The target is a PTS EIIA type-2 domain-containing protein from bacteria, and the sequence shown may be just one domain of it. Its binding site combines a helix bearing both hydrophobic and positively charged side chains with a neighboring strand surface, several loops and part of another helix.

Target sequence: MKLGDLLKENALIPNLSAHDKKGVLVEFAERAQAINPVLKKETVFQILHNREDLGSTAVGNGVAIPHGKVPGLDSIIAIFGRSEEGIDFQAHDEKPTHLFFVLLAPESAIGNHLQALARLSRLLKESHIREKLVNCPQEELYDFLLAEDEKI

The starting design is a 94-residue minibinder: LSKKERKLKAMQKGLLRAEKEVLEDMKKFLDAGDEDIKDVVYFLGKTIIAFEKDDGIDVRGYRKALRNLEKGGINSTKAVSKFIDRMKELIDNE

Computed backbone of the complex, before any changes:
Amino acid sequence: MKLGDLLKENALIPNLSAHDKKGVLVEFAERAQAINPVLKKETVFQILHNREDLGSTAVGNGVAIPHGKVPGLDSIIAIFGRSEEGIDFQAHDEKPTHLFFVLLAPESAIGNHLQALARLSRLLKESHIREKLVNCPQEELYDFLLAEDEKI
Amino acid sequence: LSKKERKLKAMQKGLLRAEKEVLEDMKKFLDAGDEDIKDVVYFLGKTIIAFEKDDGIDVRGYRKALRNLEKGGINSTKAVSKFIDRMKELIDNE
């Protein structure tokens, strides 16, 4: 899996406007529709919200990876978001979440979806990567993410 | 089996194969002493169960394994190791 095939430059939200969990999911659903109009924001929101109800998608250490299967989608899509203030995402470690990767997958690609989630979570467990992503100027984010993905 | 039933079983088999590969990788990091992998295992364990439920797999055994991890402590290397092994056993029995 290569992150550059999943995450496009227009899928970066370097300054999330939302102040709570619901607002974050709405903001991601809106961006998903903007990236691919087949993705209806109401459907994407409900999918992400329903997944959160099964248990938070926060990994810990300020990172969350919301995800879900979306009917009608042809390929896996990733969306990155960053919140300076942090959002309560009910993380097990009780830390606010600053870094978000949303992963939306076709119904037929669930094995690839799981492997992508595993790869992202391993990438984001590295503190130097998280620190750079939090502090990095927005114009450097995309190239940094692709470069770090190539190393793992 | 009908054409639709064969497709569902193929999708389940593909998911289970991916799950086993992911769990094997997590075990390698854990055995190497990676302290940060335990949070990843807990996240992926919850995710695996969600995906299995969506694909029609009976998740009762998997949910029990997750509860045992939570009782043993998600920061406990022993509990995490047991969880990985139990999940792989459940997958093998599918």

The binder's first helix lies along the target helix that runs from I110 to K125. Its second helix touches that same stretch and reaches across to target H67, K69 and R51. All structures and binding effects described here are computational predictions that experiments would have to confirm.

## Design 1: M11L+G14E

In the binder's first helix, M11 only grazes target E107 and S108, and G14 has no consistent partner. With both edits, predicted binding is stronger. L11 remains loosely engaged, while E14 rests against target I110 and G111 and hydrogen bonds to the G111 backbone. Replacing glycine may also steady the helix, although the two edits' effects cannot be separated. Both are carried forward in the best design so far.

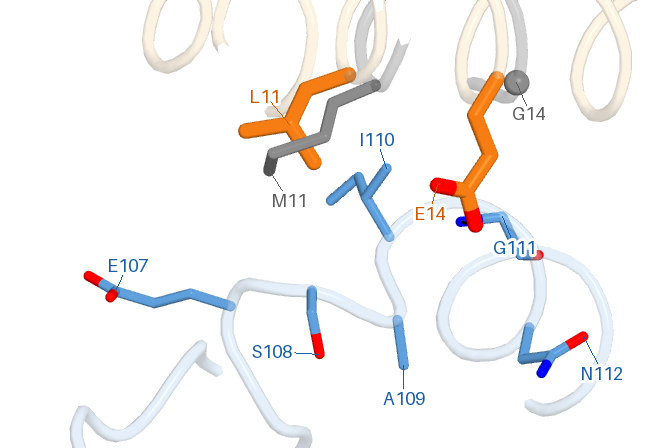
M11L+G14E beside target E107 through N112, with old side chains in gray, new ones in orange and target residues in blue. Each close-up shows one of several predicted models, with close polar atoms joined by dashes; only those that persist from model to model count as bonds in the text.

## Design 2: L44K+I48V

Both positions lie in the second helix, where L44 contacts target L117 and A118, and I48 meets target L114. These edits are expected to hurt greatly, and no reliable bound arrangement emerges. Burying a charged lysine against a hydrophobic surface is a likely cost, and the shorter valine may leave a gap.

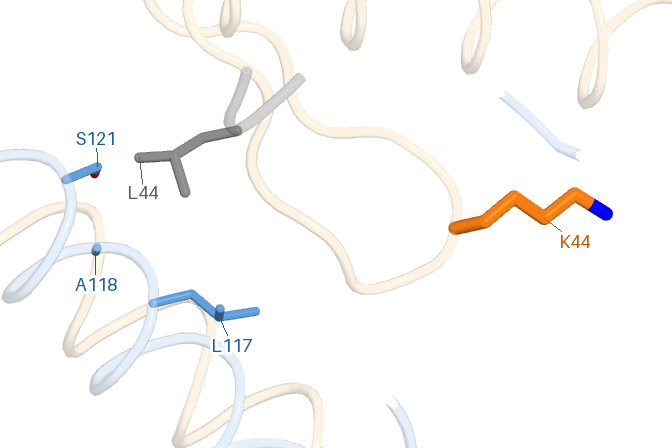
L44K overlaid on the earlier design's pose, near target L117, A118 and S121.

## Design 3: D34W+K46S

Binder loop residue D34 forms a salt bridge with target K125 but sits near the like-charged target E126. K46, in the second helix, brushes target R51, S56 and A58. Predicted binding is weaker. W34 lies against target R122 and K125, S46 hydrogen bonds to target R51, and binder D39 trades its bond to target N61 for a salt bridge with K125. The new contacts apparently do not repay the ones given up.

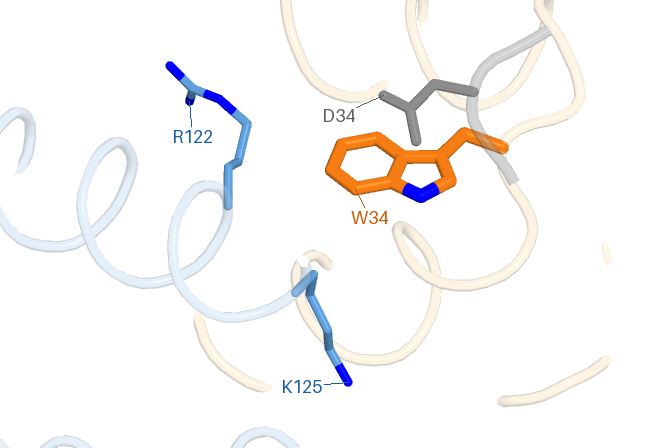
D34W with target R122 and K125.

## Design 4: L15F+L44E

L15 in the first helix touches target I110, while L44 sits on target L117 and A118. The pair gives much weaker predicted binding, with no dependable placement of the binder. Designs with either charge at position 44 have now fared badly, suggesting that this spot needs a nonpolar side chain, though the bulkier F15 may contribute.

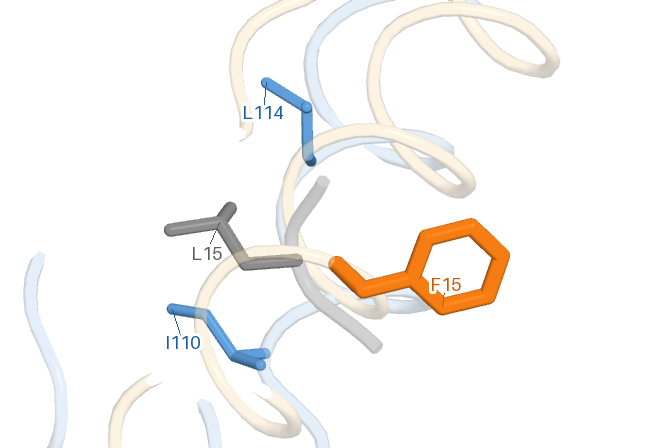
L15F superimposed on the earlier design's pose, beside target I110 and L114.

## Design 5: L15F+F51I

The same edit beside target I110 now accompanies one at binder F51, whose ring nestles among target H67, I110, H113, L114 and L117. Predicted binding is far weaker, and the complex is too uncertain for contacts to be read. A short, branched isoleucine probably cannot fill the ring's space, but L15F is also present and could share the blame.

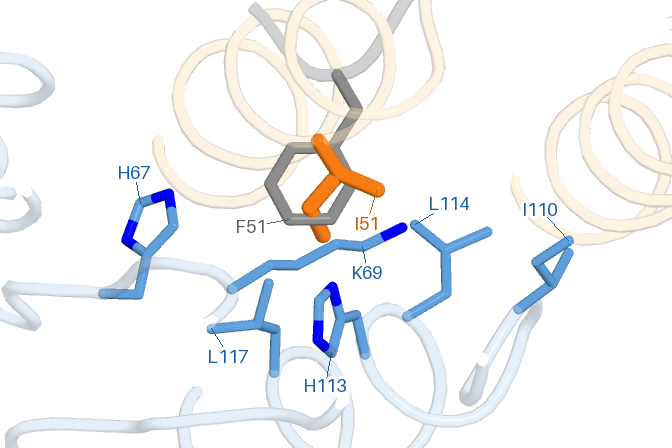
F51I among target H67, K69, I110, H113, L114 and L117.

## Design 6: A18L+D55M

A18 in the first helix sits against target G111, and D55 in the second forms a salt bridge with target K69. The combination is expected to hurt. L18 extends to target Q115, while binder E21 loses its hydrogen bond to that residue. M55 exchanges the salt bridge for contact with target I110. Crowding near Q115, the lost charge pair or both could be responsible.

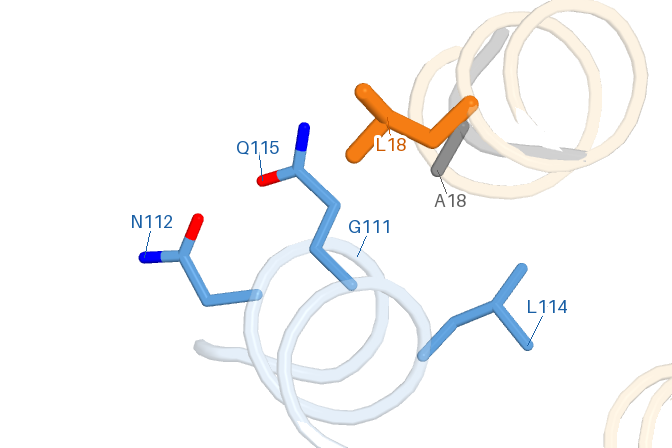
A18L facing target G111, N112, L114 and Q115.

## Design 7: L11V+V40L

L11 skims target E107, S108 and I110, and V40 in the second helix fits against target S121 and K125. Here predicted binding weakens. V11 retains only a light touch on I110. L40 adds contact with target R122, but neighboring binder D39 loses its hydrogen bond to target N61. The longer leucine may nudge the second helix out of place, though this pair does not isolate it.

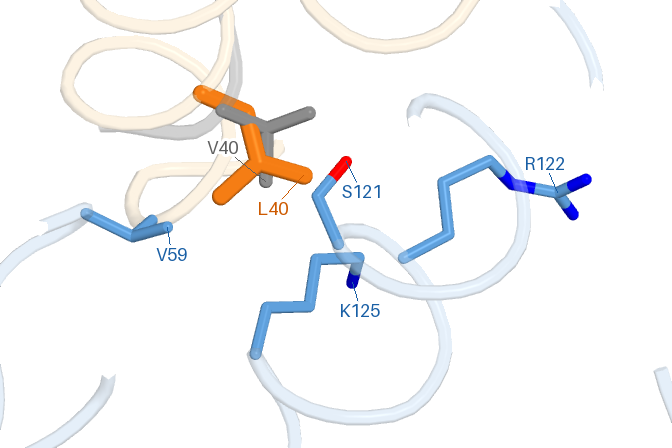
V40L near target V59, S121, R122 and K125.

## Design 8: L15I+F51Y

L15 leans on target I110, and F51 occupies the pocket between target H67 and the main target helix. These conservative edits make predicted binding much weaker. I15 still touches I110. Y51 hydrogen bonds to target H113 and reaches K69, but loses I110 and L117, and contacts shift elsewhere along the binder's second helix. The hydroxyl may pull the ring from its hydrophobic seat, although a cost from I15 cannot be excluded.

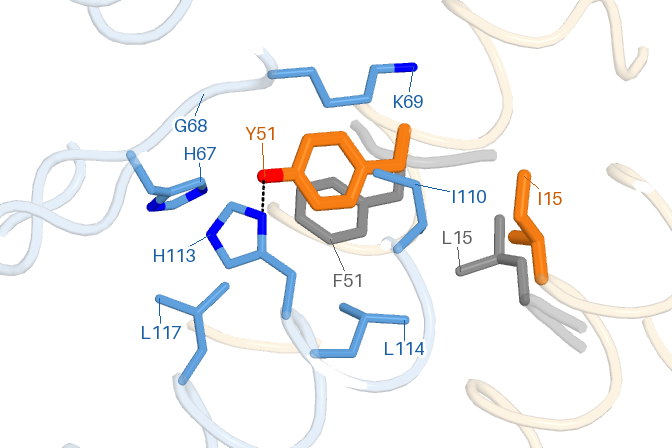
L15I+F51Y with target H67, K69, I110, H113, L114 and L117.

## Design 9: E19A+A50I

E19 in the first helix lies against target L114, and A50 in the second touches target R51. Together the edits are expected to help. I50 keeps the R51 contact and reaches target L54, while A19 largely withdraws from L114 and binder F43 loses contact with target S121. Added hydrophobic packing and removal of a charge beside a leucine are both plausible reasons. These edits join M11L+G14E in the best design so far.

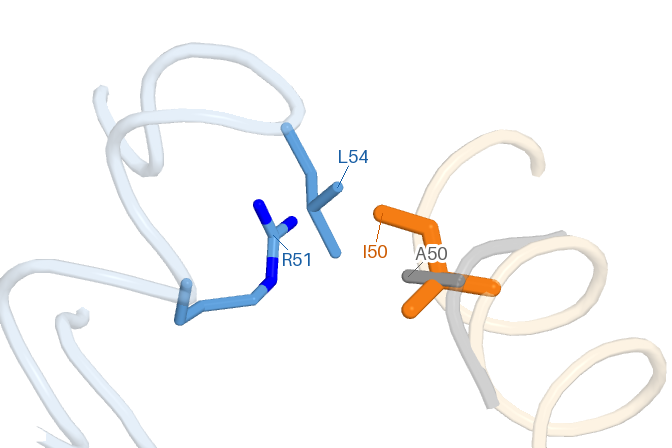
A50I next to target R51 and L54.

## Design 10: L15W+F29S

L15 contacts target I110, and farther along the first helix F29 covers target R122 and K125. Predicted binding is weaker than for the updated best design so far. W15 keeps I110, but binder L11 and E14 lose their packing on target S108, I110 and G111. S29 scarcely reaches R122. Tryptophan may lift one end of the helix while serine gives up contact at the other.

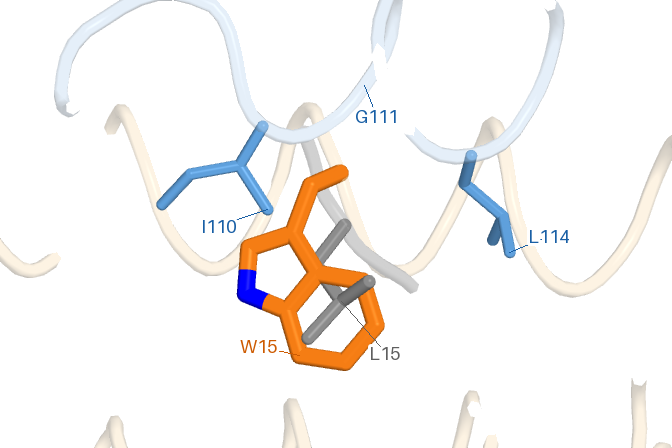
L15W beside target I110, G111 and L114.

## Design 11: D55E+I74S

In the best design so far, D55 only brushes target K69 and I110, and loop residue I74 touches target H92. Predicted binding stays about the same. E55 forms a salt bridge with K69 as binder D54 loses its own, so one charge pair seems simply to replace another. S74 has no lasting target contact. Neither edit is kept.

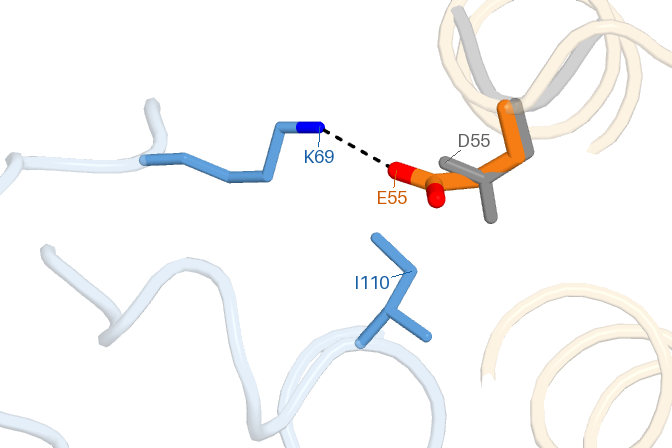
D55E with target K69 and I110.

## Design 12: L11V+E21D

L11 now rests on target S108, and E21, also in the first helix, hydrogen bonds to target Q115. Shortening both is expected to make little difference. V11 just grazes target I110, and D21 hardly reaches Q115. The original contacts probably contribute little, as often happens with exposed ones. The best design so far stands.

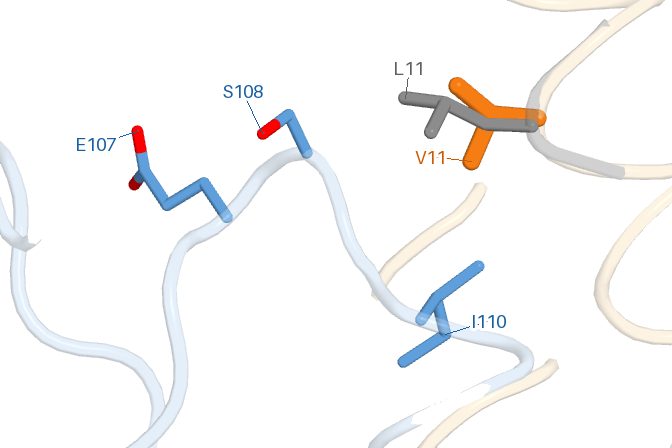
L11V near target E107, S108 and I110.

## Design 13: F29M+T47N

F29 lies over target R122 and K125, while T47 in the second helix lightly touches target R51, H67, L114 and L117. Predicted binding is essentially unchanged. M29 keeps only R122, and N47 hydrogen bonds to R51 and H67. Binder F43 leaves H67 and gains target L117 and S121. Gains and losses may cancel, and the edits are not retained.

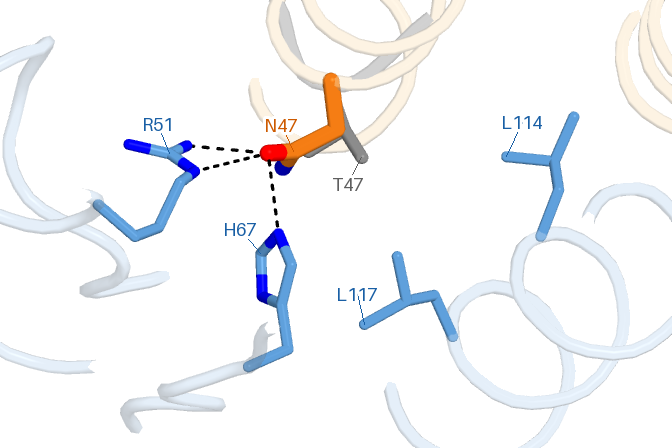
T47N among target R51, H67, L114 and L117.

## Design 14: T47N+L90V

The edit at loosely engaged T47 returns with one at L90, a fourth-helix residue with no regular target contact. The expected effect is neutral. N47 again bonds to target R51 and H67 and now meets L117, but binder F43 loses H67 and binder F51 loses L117. This suggests that asparagine redistributes contacts without a net gain. Both edits are left behind.

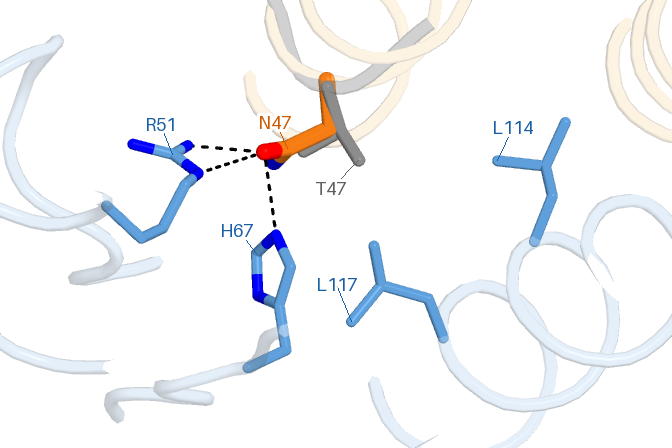
T47N in this design, with target R51, H67, L114 and L117.

## Design 15: L11H+F29Q

L11 contacts target S108, and F29 spans target R122 and K125. With polar residues at both positions, predicted binding holds roughly steady. H11 hydrogen bonds to the backbone of target E107 and touches I110, while Q29 maintains contact with R122. These outer positions appear tolerant, but neither edit is adopted.

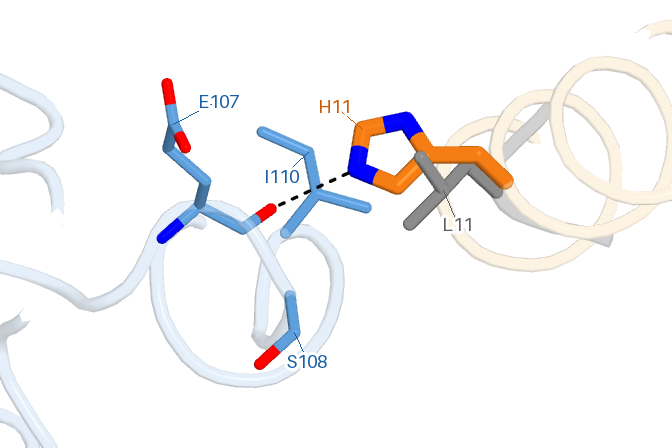
L11H beside target E107, S108 and I110.

## Design 16: D36A+L44F

D36, early in the second helix, touches target K125, and L44 fits against target L117 and A118. This pair is expected to hurt severely, leaving no trustworthy model of the complex. Phenylalanine is nonpolar, so together with the charged variants it suggests that position 44 is sensitive to shape as well as polarity. Removing an acid near K125 may add to the cost.

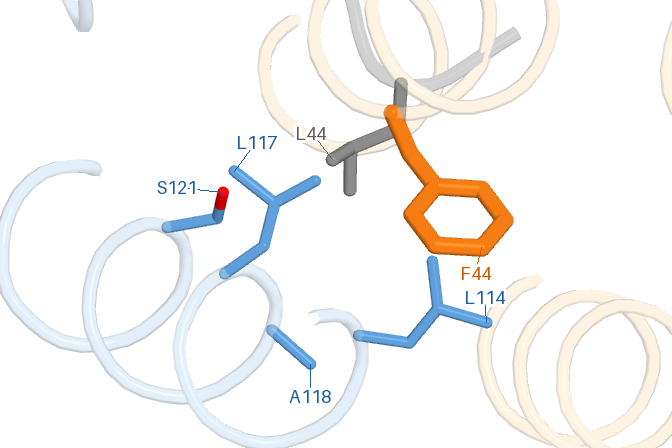
L44F with target L114, L117, A118 and S121.

## Design 17: I37V+D39N

In the second helix, I37 contacts target K125, and D39 hydrogen bonds to target N61 and H92. Little changes in predicted binding. V37 only skims K125, and N39 loses those bonds, staying loosely near target V59 and N61. Binder F51 gains contact with target K69. The lost interactions seem dispensable or compensated, and the best design so far remains as it is.

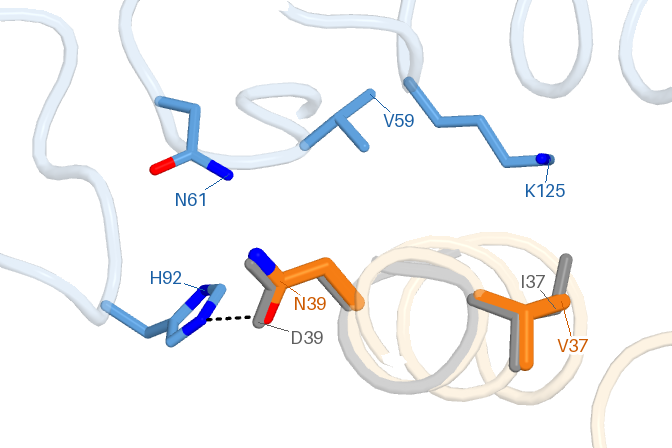
I37V+D39N near target V59, N61, H92 and K125.

## Design 18: E14T+A18W

E14 rests on target I110 and G111, and A18, one helical turn away, also meets G111. Predicted binding becomes much weaker. T14 hardly touches G111, while W18 spreads over target I110, G111 and Q115. Contacts with target S108, K125 and N61 are lost elsewhere. As with leucine at position 18, extra bulk may disturb closely fitted helices, though losing E14 could also matter.

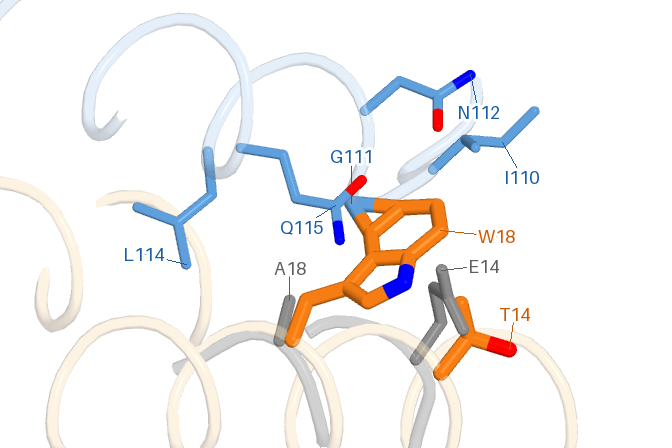
E14T+A18W facing target I110, G111, N112, L114 and Q115.

## The final design

The best design overall is design 9, which carries M11L+G14E+E19A+A50I and has stronger predicted binding than the start.

Final sequence: LSKKERKLKALQKELLRAAKEVLEDMKKFLDAGDEDIKDVVYFLGKTIIIFEKDDGIDVRGYRKALRNLEKGGINSTKAVSKFIDRMKELIDNE

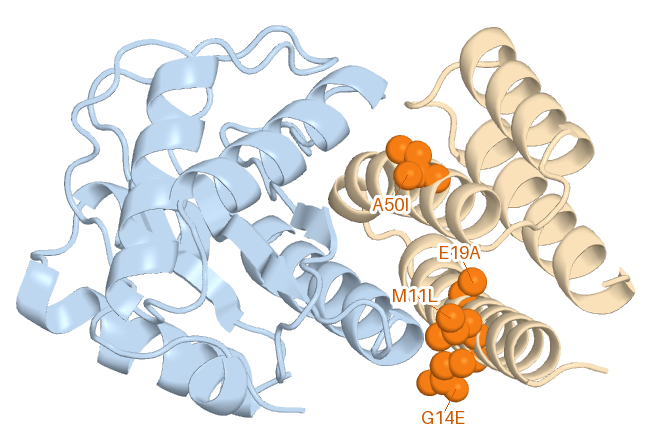
The whole final complex, with the target in pale blue, the binder in pale orange and side chains that differ from the start as orange spheres.

The predictions favor a closely fitted hydrophobic center. Binder F51 sits among target H67, I110, H113, L114 and L117, and binder L44 covers target L117 and A118. Around them, binder F43 meets target V59, I65 and H67, binder V22 and I48 meet target L114, and binder L15 meets target I110. Every design that alters L15, L44 or F51 has weaker predicted binding, although each includes a second edit.

Near target G111, the favored binder residues are a small alanine at 18 and glutamate at 14, the latter introduced with leucine at 11. Isoleucine at 50, reaching target R51 and L54, is favored together with alanine at 19. Binder acids D25, D34 and D54 complement target R122, K125 and K69, respectively. Binder positions 11, 21, 29, 37, 39, 47 and 74 appear to allow some variation.

The predictions argue against charge or an aromatic ring at binder position 44, replacing the phenylalanine at 51, and added bulk at 15, 18 or 40. An extra hydrogen bond is not expected to help when it comes at the expense of the central packing.